The target is a MoaD/ThiS family protein from a Candidatus Bathyarchaeota archaeon.

Target sequence: MLRVKVVLFGHLREAVGCKELEIENLNITQVNDVIDFLKNKFPNFKEILGKLAPGEAIAILVNNKVALKNAELKNGDEVVLIPPISGG

Starting nanobody, numbered sequentially along the chain: QVQLQESGGGLVQAGGSLRLSCAASGQTSSIAAMGWFRQAPGKEREFVALIWRRSGTAYYADSVQGRFTISRDNAETTVYLQMNSLKPEDTAVYYCAALAYKGAGSSDLLAYWGQGTQVTVSS

Structure prediction before any mutation:
Amino acid sequence: MLRVKVVLFGHLREAVGCKELEIENLNITQVNDVIDFLKNKFPNFKEILGKLAPGEAIAILVNNKVALKNAELKNGDEVVLIPPISGG
Amino acid sequence: QVQLQESGGGLVQAGGSLRLSCAASGQTSSIAAMGWFRQAPGKEREFVALIWRRSGTAYYADSVQGRFTISRDNAETTVYLQMNSLKPEDTAVYYCAALAYKGAGSSDLLAYWGQGTQVTVSS
């Protein structure tokens, strides 16, 4: 079972209700799985991602290194999500 | 390809200020965001600040919020980190980062890194 810490910035904090959370799940192996987990659990998180324009990205850090959505995760990894959108 | 060149590091007393610069060259039109990370001796690299090119939205690590300001020039190829109220714990090698789109229409970002500039804050 993989345990991952997720750190959120901007409006993602409000969408999830916290600055950071820990996810422990058998089916998490990549950053994509973390994002899908959050989308399924938090409707406002899903809405924010759905409003991104084509070609817009969320910046992803794994252990403070920039990562792709298909980056493989290990137990104890930290995933940081930084949205491109300011309020407005 | 994107190349990054940092400058502005140095030695400063606690309470003082420094301004770091990072100039991007190469295929800079693909840059979505630029930022700063730092690595203190014996510690892991940590996020400091990031500014998005299109929106101008800036984000900061909690440890520097209110003391550091990230900004960019009008051409959006140079970023600055204004570091005020410096503390000994801000001592680190500061790395510039550029997050560039992998390709046209892609939402994937690839990172380019500078070689780092040393900041030393004495008490």

All structures and binding effects described here are predicted by computation, and none has been measured.

The first mutant is S106→D + L110→N, in the binder's CDR3, where the old residues graze target G55 and L68 respectively. No real change in binding is expected, so the starting design remains the incumbent. D106 makes no lasting contact and N110 still grazes L68, suggesting that both positions are peripheral.

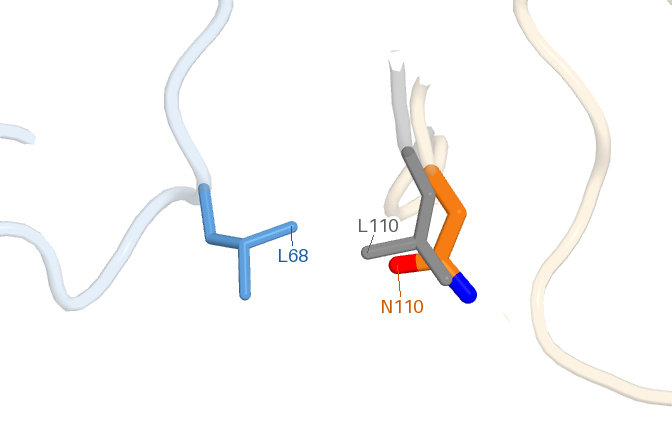
L110→N beside target L68, with the old side chain gray, the new one orange and target residues blue. Dashes in these pictures mark polar contacts in a single prediction; the text counts only contacts that most of the models share.

L99→F + G105→L + L109→N also alters CDR3. L99 rests on target V66, G105 brushes target G55, and L109 covers target A57 and A59. This is expected to hurt badly. The complex cannot be modelled reliably, but a polar asparagine may suit the two alanines poorly, and the larger residues may crowd the loop.

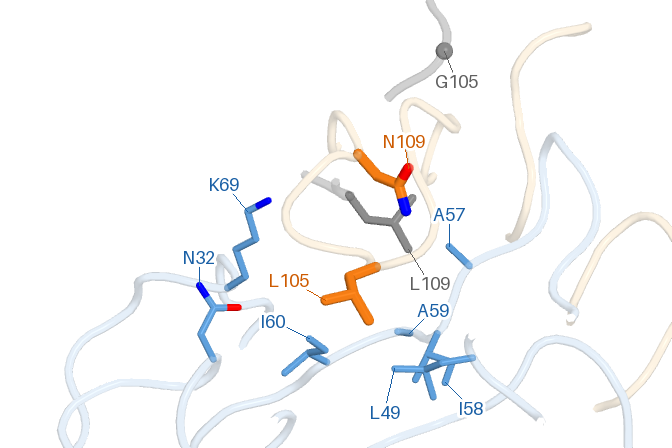
L109→N and G105→L near target A57, I58, A59 and K69.

In CDR2, S55→W + Y59→L replaces a serine hydrogen-bonded to the target's P84 backbone and a tyrosine that lies against target F9, G10, I82 and P83, bonding to the P83 backbone. The pair is expected to hurt. W55 meets P84 and I85, while L59 keeps only F9 and I82. The added hydrophobic contact probably cannot repay two lost hydrogen bonds.

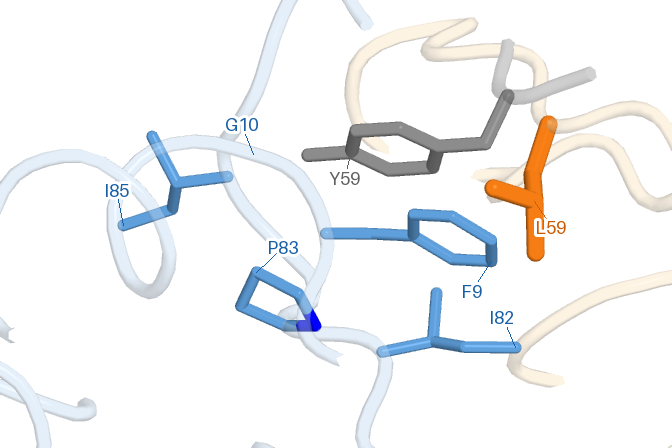
Y59→L with target F9, G10, I82, P83 and I85.

W52→E + Y59→Q changes that tyrosine and a CDR2 tryptophan that covers target A59, P83 and P84 and also bonds to the P83 backbone. Predicted binding suffers severely. No dependable binding mode emerges, plausibly because flexible polar chains replace two rings on a largely nonpolar surface.

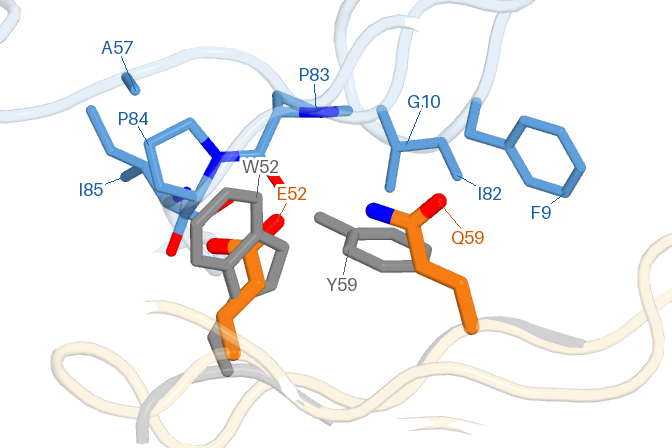
Y59→Q and W52→E, laid onto the earlier pose, near target F9, I82, P83 and P84.

A32→Q + W52→F + R54→K pairs a smaller ring at 52 with mutations at CDR1 and CDR2 positions that lack steady target contacts. It is expected to help and becomes the incumbent. F52 gives up the hydrogen bond and target A59 but adds I82. Q32 skims target G55, K54 stays free, and binder D108 gains a bond to the target's K69 backbone. Phenylalanine may fit more snugly, though no mutation is isolated.

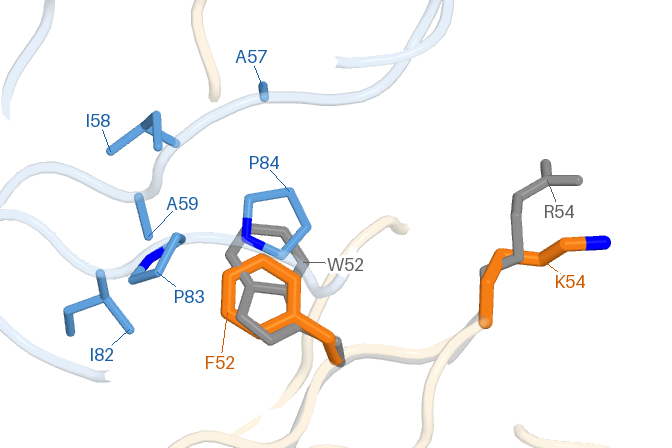
W52→F and R54→K near target A59, I82, P83 and P84.

Next comes L50→Y + S55→Y + Y59→R, all in CDR2. L50 sits on target I82, S55 now just reaches target I85, and Y59 still grips F9, I82 and P83. The expected harm is large. The binder's placement becomes uncertain; extra bulk and a charge around I82 are possible causes.

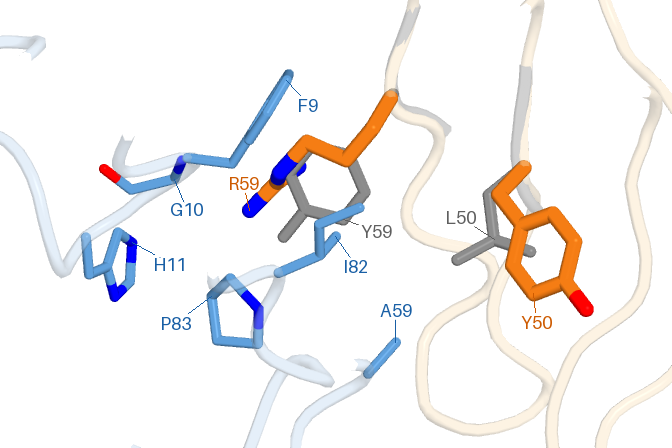
Y59→R and L50→Y, laid onto the earlier pose, near target F9, I82 and P83.

Q32→P + Y59→E + L109→V changes the glutamine near target G55, the same tyrosine, and the leucine over target A57 and A59. It is expected to hurt greatly. Without a trustworthy pose, one can only suspect the cost of burying glutamate beside F9 and I82.

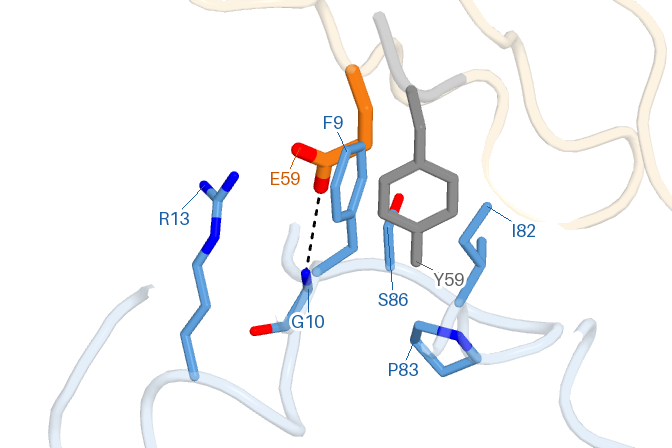
Y59→E with target F9, G10, R13, I82 and P83.

With S107→D + L110→I, CDR3 exchanges a serine hydrogen-bonded to target K69 and a leucine now resting on target L68. This should help predicted binding, and the mutant takes over as incumbent. D107 forms a salt bridge with K69, while I110 only grazes target V66 and L68. Charge pairing is the likelier explanation.

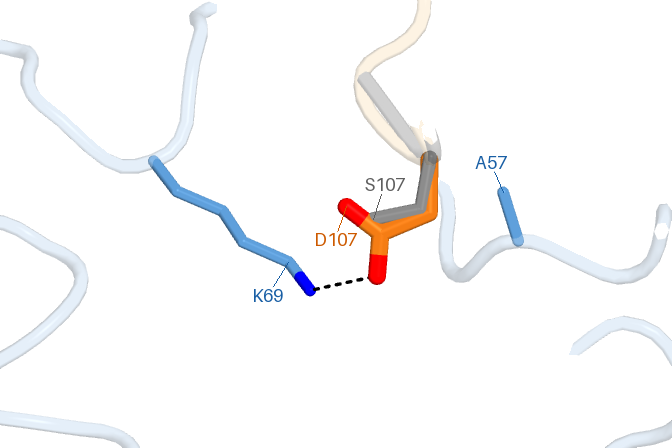
S107→D with target A57 and K69.

F52→W + I110→L restores two original residues, replacing the ring on target I82, P83 and P84 and the isoleucine near V66 and L68. The reversal is expected to hurt considerably. W52 regains target A59 and its P83 bond but leaves I82, L110 settles on L68, and binder framework F47 loses target F9. These modest shifts hardly explain so large a drop.

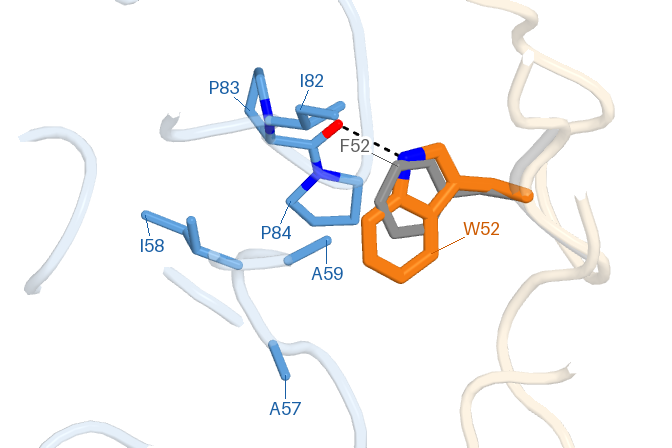
F52→W with target A59, I82, P83 and P84.

A33→G + S55→Y changes a CDR1 alanine with no steady contact and the serine near target I85. The expected effect is neutral, and neither is kept. Yet Y55 leans on I85 and bonds to target E56, binder K54 forms a salt bridge with E56, and binder T57 bonds to the target's P84 backbone. Glycine's flexibility might offset these gains.

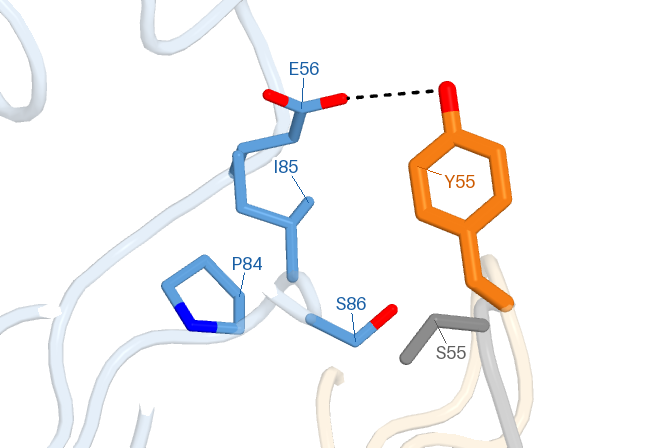
S55→Y with target E56, P84, I85 and S86.

In T57→I + L99→F + D107→N, the old residues respectively brush target I85, rest on V66 and pair with K69. Together the mutations are expected to do serious harm. No reliable pose results. Asparagine cannot make the salt bridge, and phenylalanine may be too large at 99.

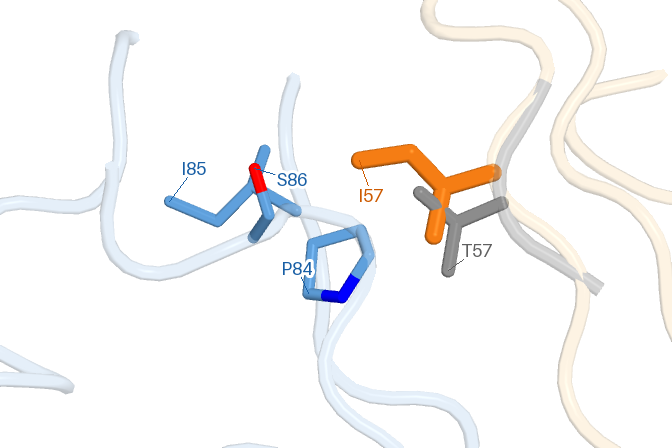
T57→I with target P84, I85 and S86.

F52→W + Y101→P + D107→S changes the ring on target I82, the partner of K69, and a CDR3 tyrosine that lies on target G55 and bonds to the G55 and E56 backbone. It is expected to hurt. W52 again shifts toward target A59, P101 has no stable contact, and S107 holds K69 through hydrogen bonds instead. Losing the charge pair may contribute.

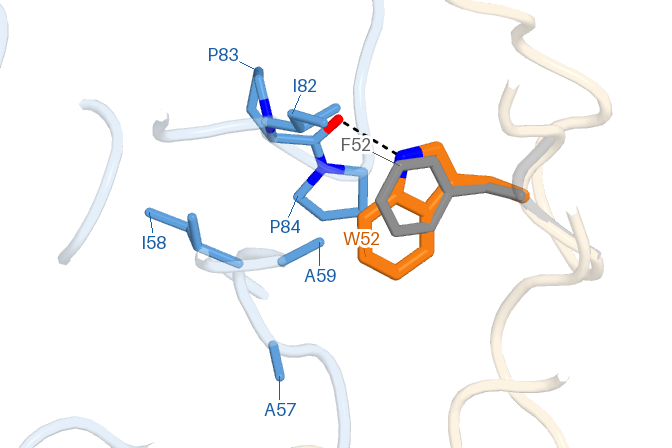
F52→W beside target A57, A59, I82 and P83.

Y59→T + L99→I + A111→G alters the tyrosine on target F9, I82 and P83, plus two CDR3 residues against target V66. The prediction is that this hurts heavily. T59 loses P83, I99 keeps V66, and G111 scarcely reaches it. Binder D62 gains a salt bridge with target R13, but D107 and D108 lose their bonds to K69, suggesting that CDR3 has loosened.

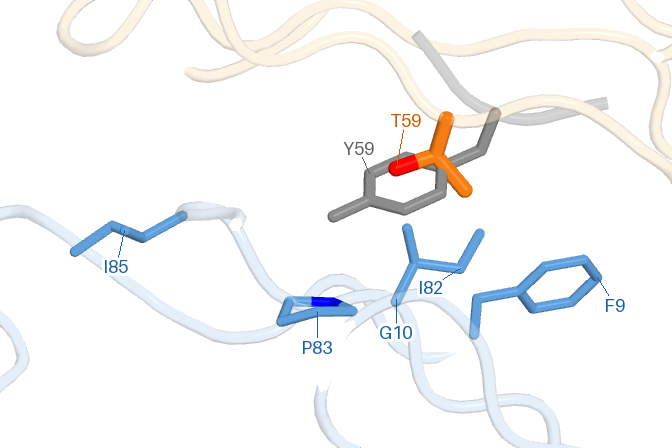
Y59→T with target F9, G10, I82, P83 and I85.

L99→I + D108→T changes the leucine on target V66 and an aspartate that lies against target L68 and K69, bonding to the latter's backbone. Again, the expected damage is large. I99 retains V66, but T108 keeps only L68, and binder K102 and L109 lose target L68 and A59 respectively. Two side chains branched close to the backbone may distort the loop.

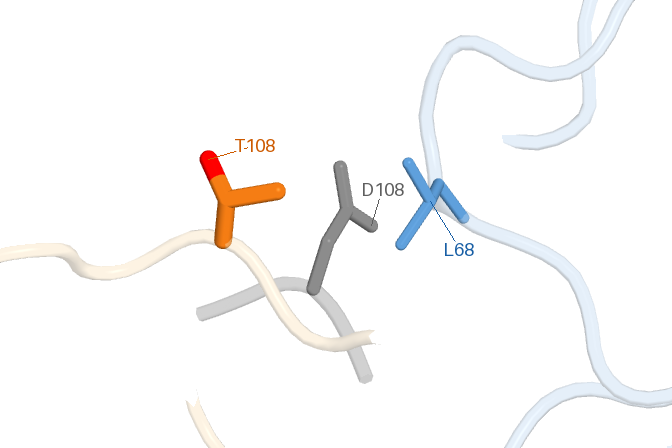
D108→T beside target L68, with the old binder laid onto the new pose.

F52→W + Y101→R revisits the rings on target I82 and G55. This combination is expected to hurt. W52 reaches target I58 and A59 at the expense of I82, and R101 keeps only the G55 backbone bond. Tryptophan is common to three setbacks, which points to a preference for phenylalanine without proving it.

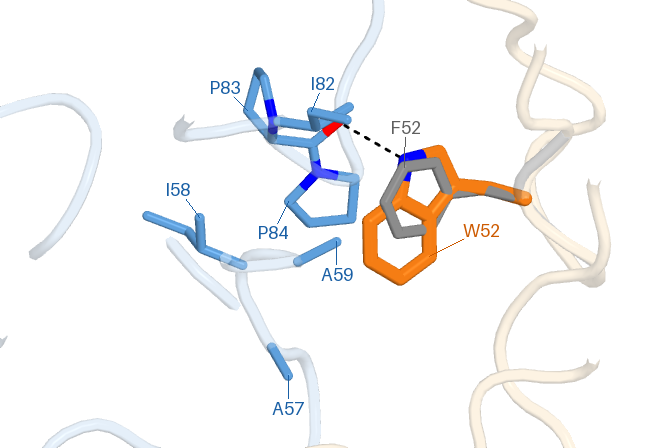
F52→W with target I58, A59, I82, P83 and P84.

S55→W + K102→F + D108→I replaces the serine near target I85, a CDR3 lysine on target L68, and the aspartate bonded to K69. It is expected to hurt a great deal. The docking becomes uncertain, perhaps because the region around K69 needs polar partners.

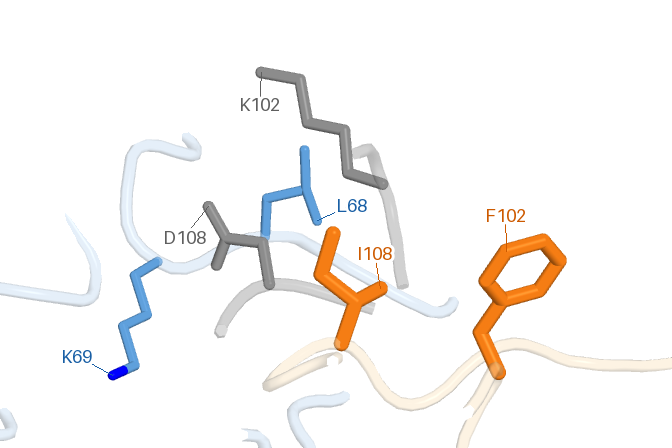
D108→I and K102→F with target L68 and K69.

D108→S + I110→D changes that aspartate and the isoleucine skimming target V66 and L68. Binding is expected to stay about level, and the incumbent stands. S108 preserves the L68 and K69 contacts, including the backbone bond, and D110 rests on L68, though a few contacts elsewhere disappear. Position 108 may need that bond more than a charge, unless D110 compensates.

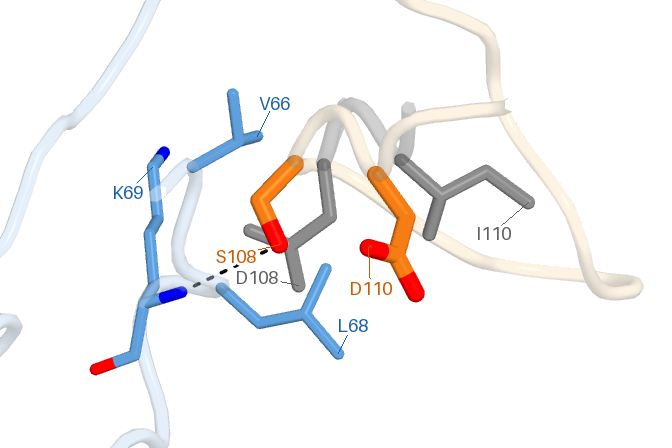
D108→S and I110→D with target V66, L68 and K69.

S55→Y + Y101→P replaces the serine near target I85 and the tyrosine bonded to the target's G55 and E56 backbone. The pair is expected to help and is carried forward. Y55 again engages I85 and E56, with binder K54 also against E56. P101 makes no steady contact and L99 leaves V66, but binder Q32 now lies on target G55 and bonds to the target's A57 backbone. Proline may stiffen CDR3 and make room for Q32. Both mutations appeared earlier without a gain, so their value seems to depend on context.

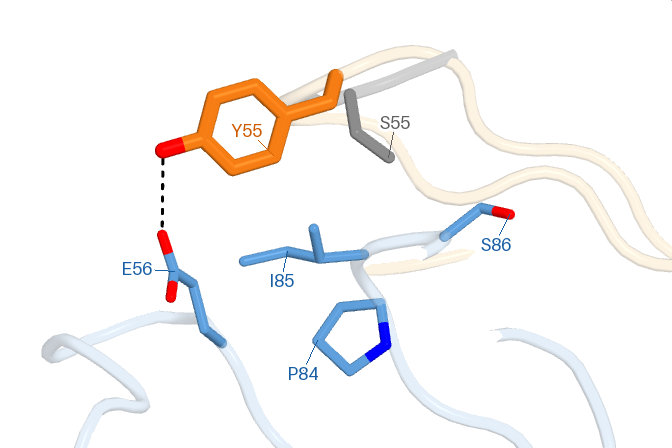
S55→Y beside target E56, P84, I85 and S86.

This mutant is the best overall, with a confidently modelled interface and a large expected improvement over the start. It carries A32→Q + W52→F + R54→K + S55→Y + Y101→P + S107→D + L110→I.

Final sequence: QVQLQESGGGLVQAGGSLRLSCAASGQTSSIQAMGWFRQAPGKEREFVALIFRKYGTAYYADSVQGRFTISRDNAETTVYLQMNSLKPEDTAVYYCAALAPKGAGSDDLIAYWGQGTQVTVSS

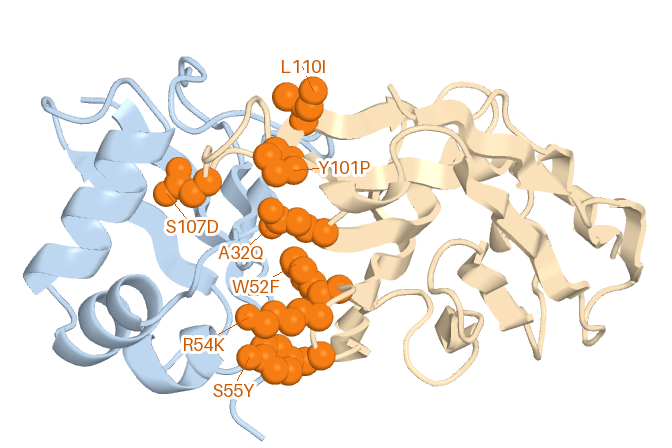
The final complex, with the target pale blue, the binder pale orange and side chains that differ from the start as orange spheres.

For this target, the predictions favor hydrophobic cover over F9, L61, I82, P83 and P84, supplied by binder F37, F47, L50, F52 and Y59. Tyrosine at 59 offers both a ring and backbone hydrogen bonds, and every mutant replacing it fares worse. Binder L109 and A111 provide nonpolar contact with target A57, A59 and V66.

Around that core, the predictions favor complementary polar groups: binder D107 for target K69, aspartate or serine at 108 for its backbone, and K54 and Y55 for target E56, with Q32 and P101 alongside. Binder positions 106 and 110 look tolerant. Although these mutations are only ever tested in combination, the results advise against tryptophan or glutamate at 52, phenylalanine or isoleucine at 99, threonine or isoleucine at 108, and losing the charge at 107.